Tuning an antibody against a glutaredoxin-like protein

The antibody in this story covered a mixed surface of loops and helices on a glutaredoxin-like protein from Methanocella. The patch ran from a helix rich in charged side chains, across a loop carrying a lysine and an arginine, to the region around the target's pair of cysteines. All the structures and binding effects here were computed rather than measured, so they may be mistaken.

The target sequence: MPDVKIYTQPSCGYCNQLKEYLQKHNISFEDKDITKDRTAMDELIHKYKVRATPLLVYGDKTIVGFNPDEINKVLGSEAGQQAEAGAK

The starting antibody, an Fv made of heavy and light variable domains: VH: EVQLVQSGAEVKKPGESLKISCKGSGYTFTNDDIGWVRQMPGKGLEWMGDISPYSGKTTYSEKFKVQVTISADKSISTAYLQWSSLKASDTAMYYCAREPWLSEGGFLLPIEYWGQGTLVTVSS VL: DIVMTQTPLSLSVTPGQPASISCRSSQSLVISDNINALHWYLQKPGQSPQLLIYKASNRYSGVPDRFSGSGSGTDFTLKISRVEAEDVGVYYCSQSLHSPVTFGQGTKVEIK

Predicted complex (target, then binder):
Amino acid sequence: MPDVKIYTQPSCGYCNQLKEYLQKHNISFEDKDITKDRTAMDELIHKYKVRATPLLVYGDKTIVGFNPDEINKVLGSEAGQQAEAGAK
Amino acid sequence: EVQLVQSGAEVKKPGESLKISCKGSGYTFTNDDIGWVRQMPGKGLEWMGDISPYSGKTTYSEKFKVQVTISADKSISTAYLQWSSLKASDTAMYYCAREPWLSEGGFLLPIEYWGQGTLVTVSS
Amino acid sequence: DIVMTQTPLSLSVTPGQPASISCRSSQSLVISDNINALHWYLQKPGQSPQLLIYKASNRYSGVPDRFSGSGSGTDFTLKISRVEAEDVGVYYCSQSLHSPVTFGQGTKVEIK
């Protein structure tokens, strides 16, 4: 199972940008669509106490919205490690 | 039409218990959360917490989480706010509100439907 | 918790004159491009709050066009182009980005 979970909605601009960013950088993720999965909606609101999408969850860390700098910080160099040519 | 109808005004003494209700109609009750908002006399609005009638999960504002219990009975489309031991400082108007499920445009919508309020007066 | 701060807390307006209320949040309320989780409510005397403006600038159904909202990020404004007697009450800004949902202190609008 991917260690990264995202909570999203269809037609959510930042959600699409987040998915595109993770895919471009070969980061595996579980996508939870809150409009089709009521348990995901309850998790967003009652577990994570966030009322907006996207939400990225990695362990005990969360990122609201689309923020590449914060994503790289939270995941360490995973985005760079998976996609970066010449990381040496 | 969406309606939230609350139980009637209460006059209580300190130390007594109380459970007030909010009945939702005109929508599928388990689709949306029910929130509770306090308004002390002459004061502003304070969100207390909410409940998912779907799962029974609650979120409380830190200020209120040990002072009240929020619950729901989905079989009768009703949410509750309750105190085990009232204080004079609990004197206030209490509103329930429907917190809608987002389905359009991908964004959580604000509260748009409010109950009529339940006045709770606690005095010795 | 996201703190919401309104100014002024009280406003006395001559009928037909404009009114302006400011709301500042302790954190950015941006959800996505040009969308902010900032809403305005009016509580008329003796009534429940009613939604006026949602997502900073969208008038709720049935709200007269003399009401307008603007702003982004942390700074928001509600304007009433010409105050009428029916506009009296307490105006609240609110954020719905995080739980707990939080409100400004309220701005009481009265007619002189």

Antibody residues carry the prefix H: or L: for the heavy or light chain, and target residues have no prefix. Numbering is sequential along each chain. Each step made one or two swaps in the reference, meaning the best design up to that point.

In the starting model, the first two heavy-chain binding loops lay against R38, D42 and H46 on the charged helix. H:D50 and H:E99 formed salt bridges with R51, while the light chain followed the backbone around K49 and R51 and reached over to Y14.

Step 1 combined H:K57D with H:L108Q, and the prediction hardly moved. H:D57 rested against H46 as the lysine had, but brought a negative charge close to D42. In the third heavy loop, H:Q108 gave up the leucine's contact with M41 and added hydrogen bonds to R51. Charge repulsion may have offset the new bonds, though the swaps were not tested separately. The starting design remained the reference.

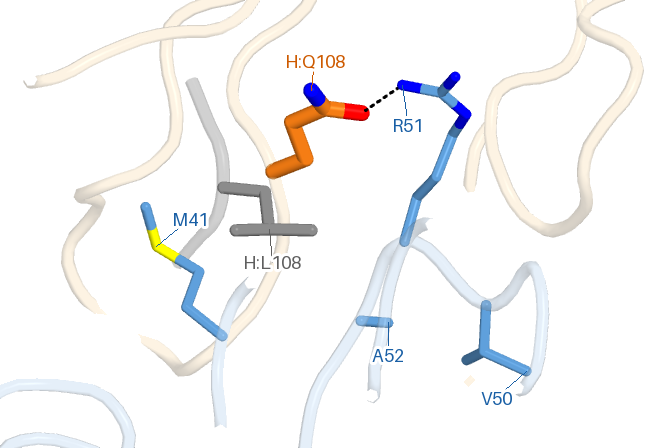
H:L108Q beside M41, V50, R51 and A52, with the old side chain in gray, the new one in orange and target residues in blue. Dashes in these pictures mark polar contacts in a single prediction; the text goes by what most predictions agree on, which may be fewer bonds.

Step 2 paired H:T30L with H:T59N, which underperformed in silico and was dropped. H:L30 kept its hydrogen bond to R38, made through the antibody's backbone. In the second heavy loop, H:N59 still bonded to H46, now also leaning on it and bonding to the backbone of I45, but it lost the threonine's packing against K49. The added hydrogen bonds did not make a better design, and either swap could have been responsible.

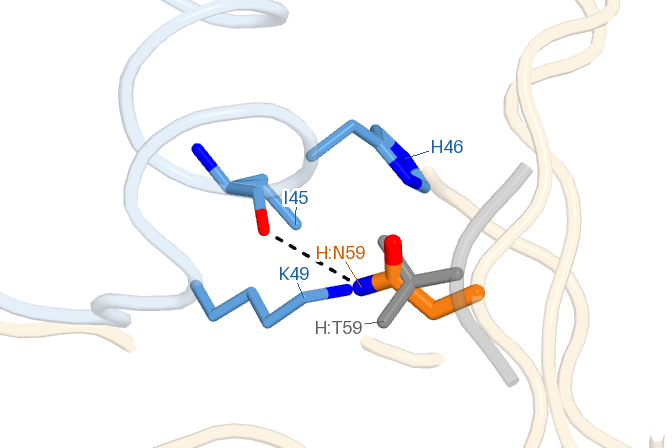
H:T59N with target residues I45, H46 and K49.

Step 3 tried H:W101R and came out about level with the reference, which stayed in place. The tryptophan, in the third heavy loop, had spread across I34, T35, R38 and M41. Of these, arginine kept only M41, but it formed a salt bridge with D42. This part of the target seemed to accept a charge pair in exchange for broad aromatic contact.

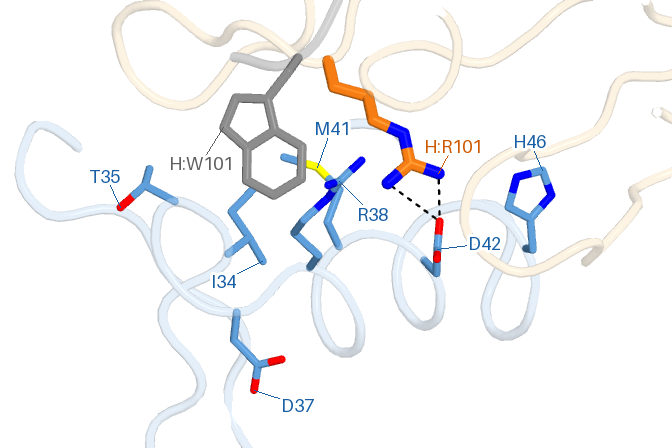
H:W101R among target residues including I34, T35, R38, M41 and D42.

Step 4 introduced H:T30E and H:I51W, for a predicted loss. H:E30 lost the backbone hydrogen bond and only grazed R38, despite their opposite charges. H:I51 had made little contact with the target, and the tryptophan found no lasting partner. Nearby, H:Y54 picked up T39 and H:K57 left H46, suggesting that the bulky ring may have shifted the second heavy loop. Neither swap was kept.

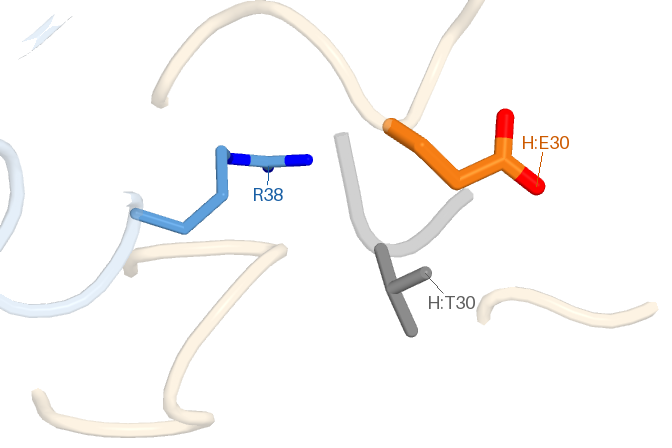
H:T30E and the target's R38.

Step 5 brought in H:G106T and L:S32D, and the pair outperformed the reference in silico. H:T106 gave up the glycine's backbone hydrogen bonds to Q9 and T53. In the first light loop, where serine had simply rested on Y14, L:D32 sat against both G13 and Y14 and hydrogen-bonded to their backbone. Elsewhere, R38 gained a salt bridge with H:D33 and lost its bond to H:N31.

G13 and Y14 lay at the start of a helix, where exposed backbone NH groups often welcome a negative side chain. That made the aspartate a plausible source of the gain, although this step alone could not assign credit. Both swaps went into the new reference.

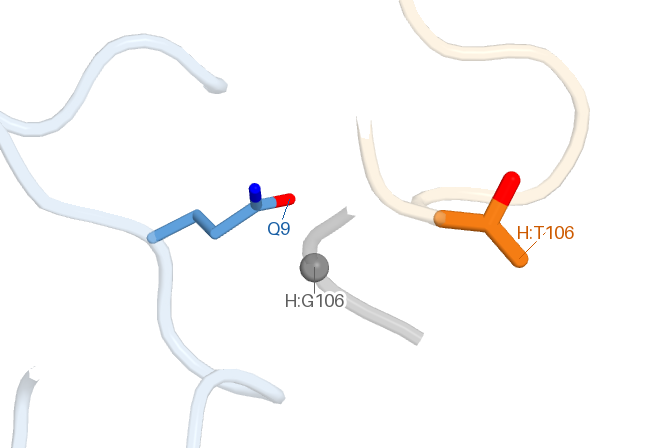
H:G106T near Q9, with the earlier antibody overlaid on the new pose.

Step 6 made the single swap L:H98L, a predicted gain. The histidine, in the third light loop, had hovered at the edge of K49, V50, R51 and V64. Leucine settled against V50, and a nonpolar side chain probably suited that valine better than a polar ring did. The design came out ahead even though H:F107 lost contact with A52, and it became the reference.

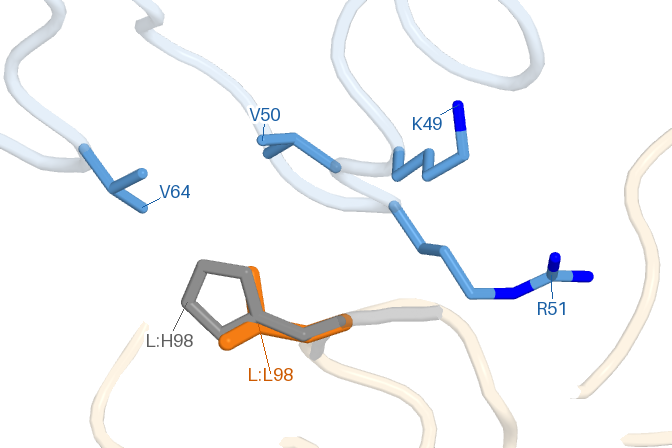
L:H98L facing K49, V50, R51 and V64.

Step 7 changed the same position with L:L98Y, a swap that was expected to hurt binding. Tyrosine kept the contact with V50 and extended to V64, so lost contact did not explain the result. Since leucine beat both histidine and tyrosine, the spot may have preferred an aliphatic side chain to a ring bearing polar atoms. Leucine stayed.

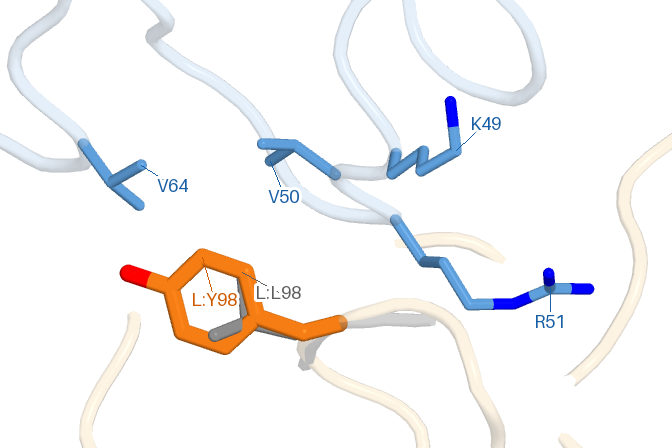
L:L98Y alongside K49, V50, R51 and V64.

Step 8 applied L:D32S, restoring the original serine, and underperformed in silico. Serine still touched Y14, but the contact with G13 and the hydrogen bonds to the helix backbone disappeared. The return of H:F107 to A52 did not make up for it. Because H:T106 was present in both designs, this comparison showed that the aspartate had predicted value of its own, and the reference kept it.

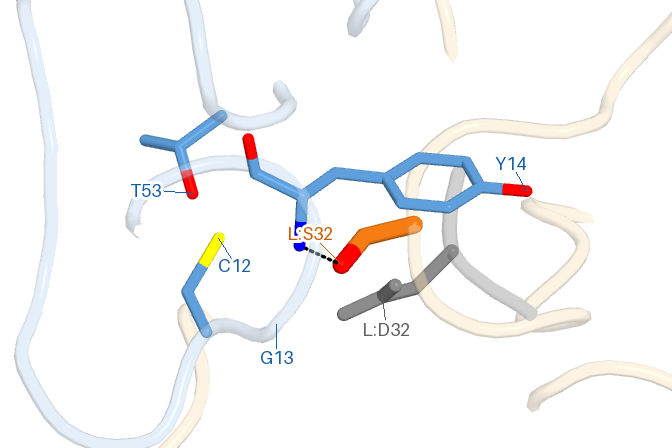
L:D32S with C12, G13, Y14 and T53 of the target.

Step 9 combined H:L102Y and L:D32E, and the result was a predicted loss. Glutamate preserved the aspartate's bonds and packing at G13 and Y14. In the third heavy loop, H:L102 had by then only brushed I34 and T35, and tyrosine was just as marginal near Q9. The contacts offered no clear cause: the longer acid may have fitted less comfortably, or the tyrosine may have carried the cost. Both were discarded.

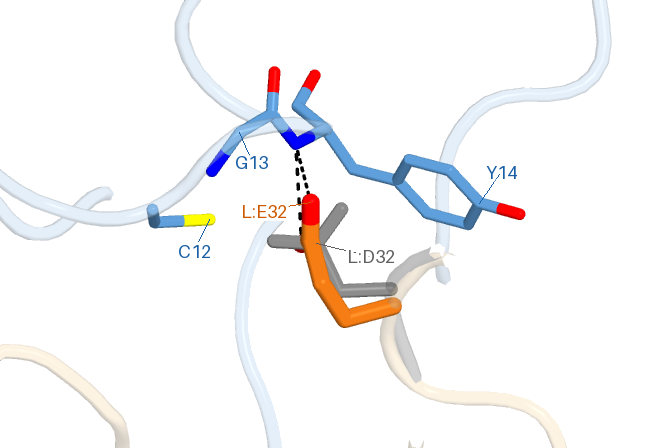
L:D32E next to C12, G13 and Y14.

Step 10 tested H:E99D, which was expected to hurt. The salt bridge from this third-loop position to R51 survived, so the loss was not a matter of a missing partner. Aspartate is one methylene shorter than glutamate and may have reached the arginine with poorer geometry. The reference held on to H:E99.

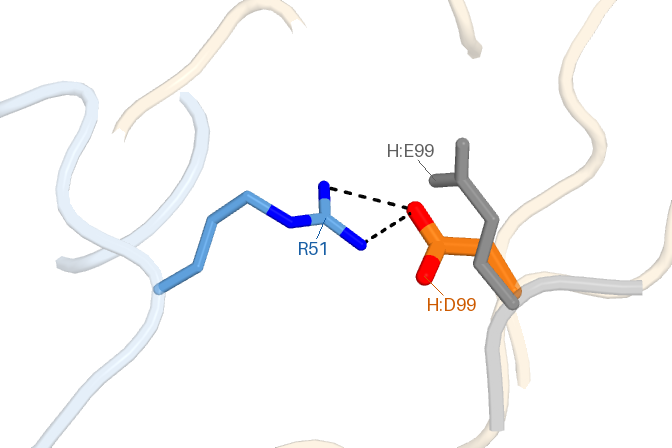
H:E99D and the target's R51.

Step 11 put H:T59Y together with H:L102H and produced a large predicted loss. H:Y59 still lay against K49 but lost the threonine's hydrogen bonds to H46, while H:H102 had no stable contact with the target. Losing H46 was the more visible change, and a small polar residue may have fitted there better than a large ring. Still, neither position was ever changed alone, so the blame remained uncertain. The pair was set aside.

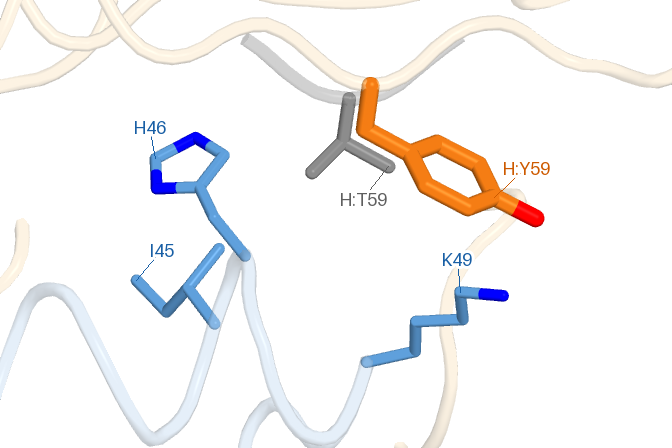
H:T59Y beside I45, H46 and K49.

Step 12 made the swap H:D33N in the first heavy loop, with essentially no predicted change. Asparagine kept the hydrogen bond to H46. Removing the charge ended the salt bridge with R38, but it also relieved the close approach to the negative D42, and the two effects plausibly cancelled. The reference was left as it was.

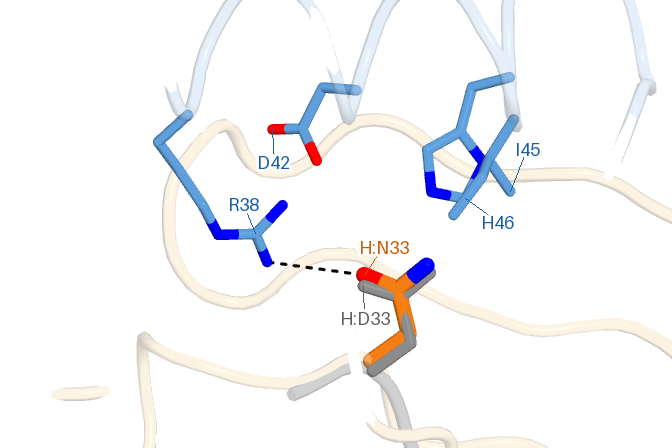
H:D33N among R38, D42, I45 and H46.

Step 13 tried H:E99S, which underperformed by a wide margin in silico. Serine scarcely reached R51, the salt bridge vanished, and L:S99 on the other chain lost its own hydrogen bond to that arginine. A new backbone bond between H:L108 and R51 did not compensate. Together with step 10, this suggested that the position needed both the charge and the reach of glutamate, which was retained.

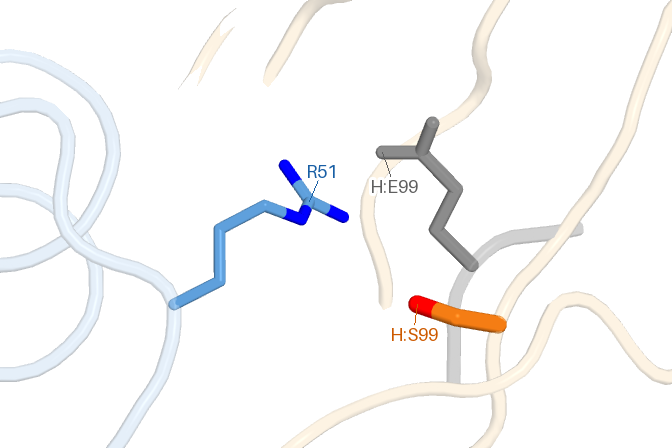
H:E99S shown with R51.

Step 14 introduced L:D32I, and the predicted loss was large. Isoleucine lay against Y14, but its side chain could not hydrogen-bond to the helix backbone, and the G13 contact went too. Serine had lost the same contacts at a smaller cost, perhaps because a bulky nonpolar group shields backbone NH groups from water while offering them nothing in return. The swap was rejected.

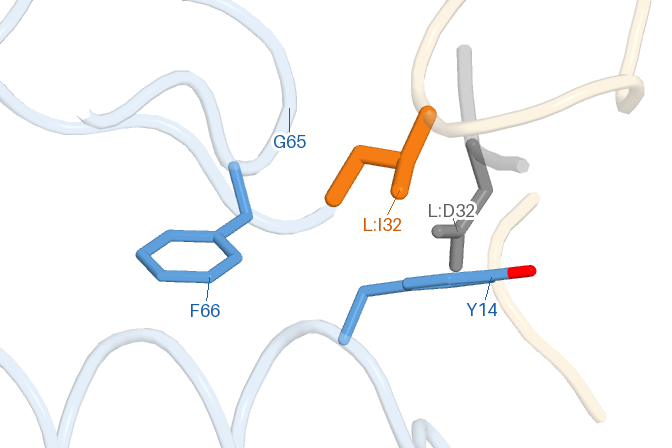
L:D32I near Y14, G65 and F66, with the earlier antibody overlaid on the new pose.

Step 15 paired H:Y54F with L:D32R, a combination expected to hurt badly. In the second heavy loop, phenylalanine leaned on R38 just as tyrosine had. L:R32 kept only the packing against Y14 and lost the backbone hydrogen bonds. A positive charge is a poor match for the start of a helix, so the arginine was the likelier cause, though the missing tyrosine hydroxyl could have contributed. Neither swap was adopted.

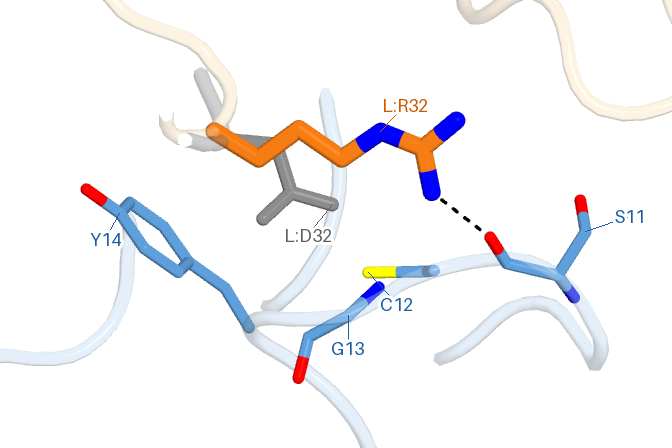
L:D32R with S11, C12, G13 and Y14.

The best design overall was the reference set in step 6, carrying H:G106T, L:S32D and L:H98L. It far outperformed the starting antibody in silico, and its interface was predicted with confidence.

The final sequence: VH: EVQLVQSGAEVKKPGESLKISCKGSGYTFTNDDIGWVRQMPGKGLEWMGDISPYSGKTTYSEKFKVQVTISADKSISTAYLQWSSLKASDTAMYYCAREPWLSEGTFLLPIEYWGQGTLVTVSS VL: DIVMTQTPLSLSVTPGQPASISCRSSQSLVIDDNINALHWYLQKPGQSPQLLIYKASNRYSGVPDRFSGSGSGTDFTLKISRVEAEDVGVYYCSQSLLSPVTFGQGTKVEIK

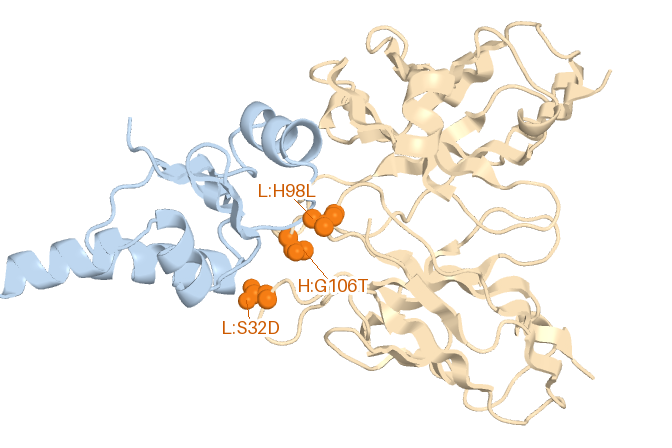
The whole final complex, with the target in pale blue, the antibody in pale orange and the side chains changed by H:G106T, L:S32D and L:H98L as orange spheres.

Taken together, the predictions favored a binder with carefully placed acids. One was the aspartate L:D32, against the backbone of G13 and Y14. Serine fell short there and isoleucine far shorter, and designs carrying glutamate or arginine also lost, though each included a second swap. Another was the glutamate H:E99, which held R51 together with H:D50 and did poorly when shortened and much worse when replaced by serine. Beside that site, V50 was best served by a medium-sized aliphatic residue, L:L98.

Along the charged helix, the predictions were more tolerant, accepting tryptophan or arginine in place at H:101 and aspartate or asparagine at H:33. They leaned toward keeping the small, polar H:T59 next to H46 and K49, on the evidence of paired swaps only, and left the contribution of H:T106 unresolved. The things to avoid were a nonpolar or, probably, positive side chain facing G13 and Y14, a shorter or neutral partner for R51 at H:99, and a polar ring against V50.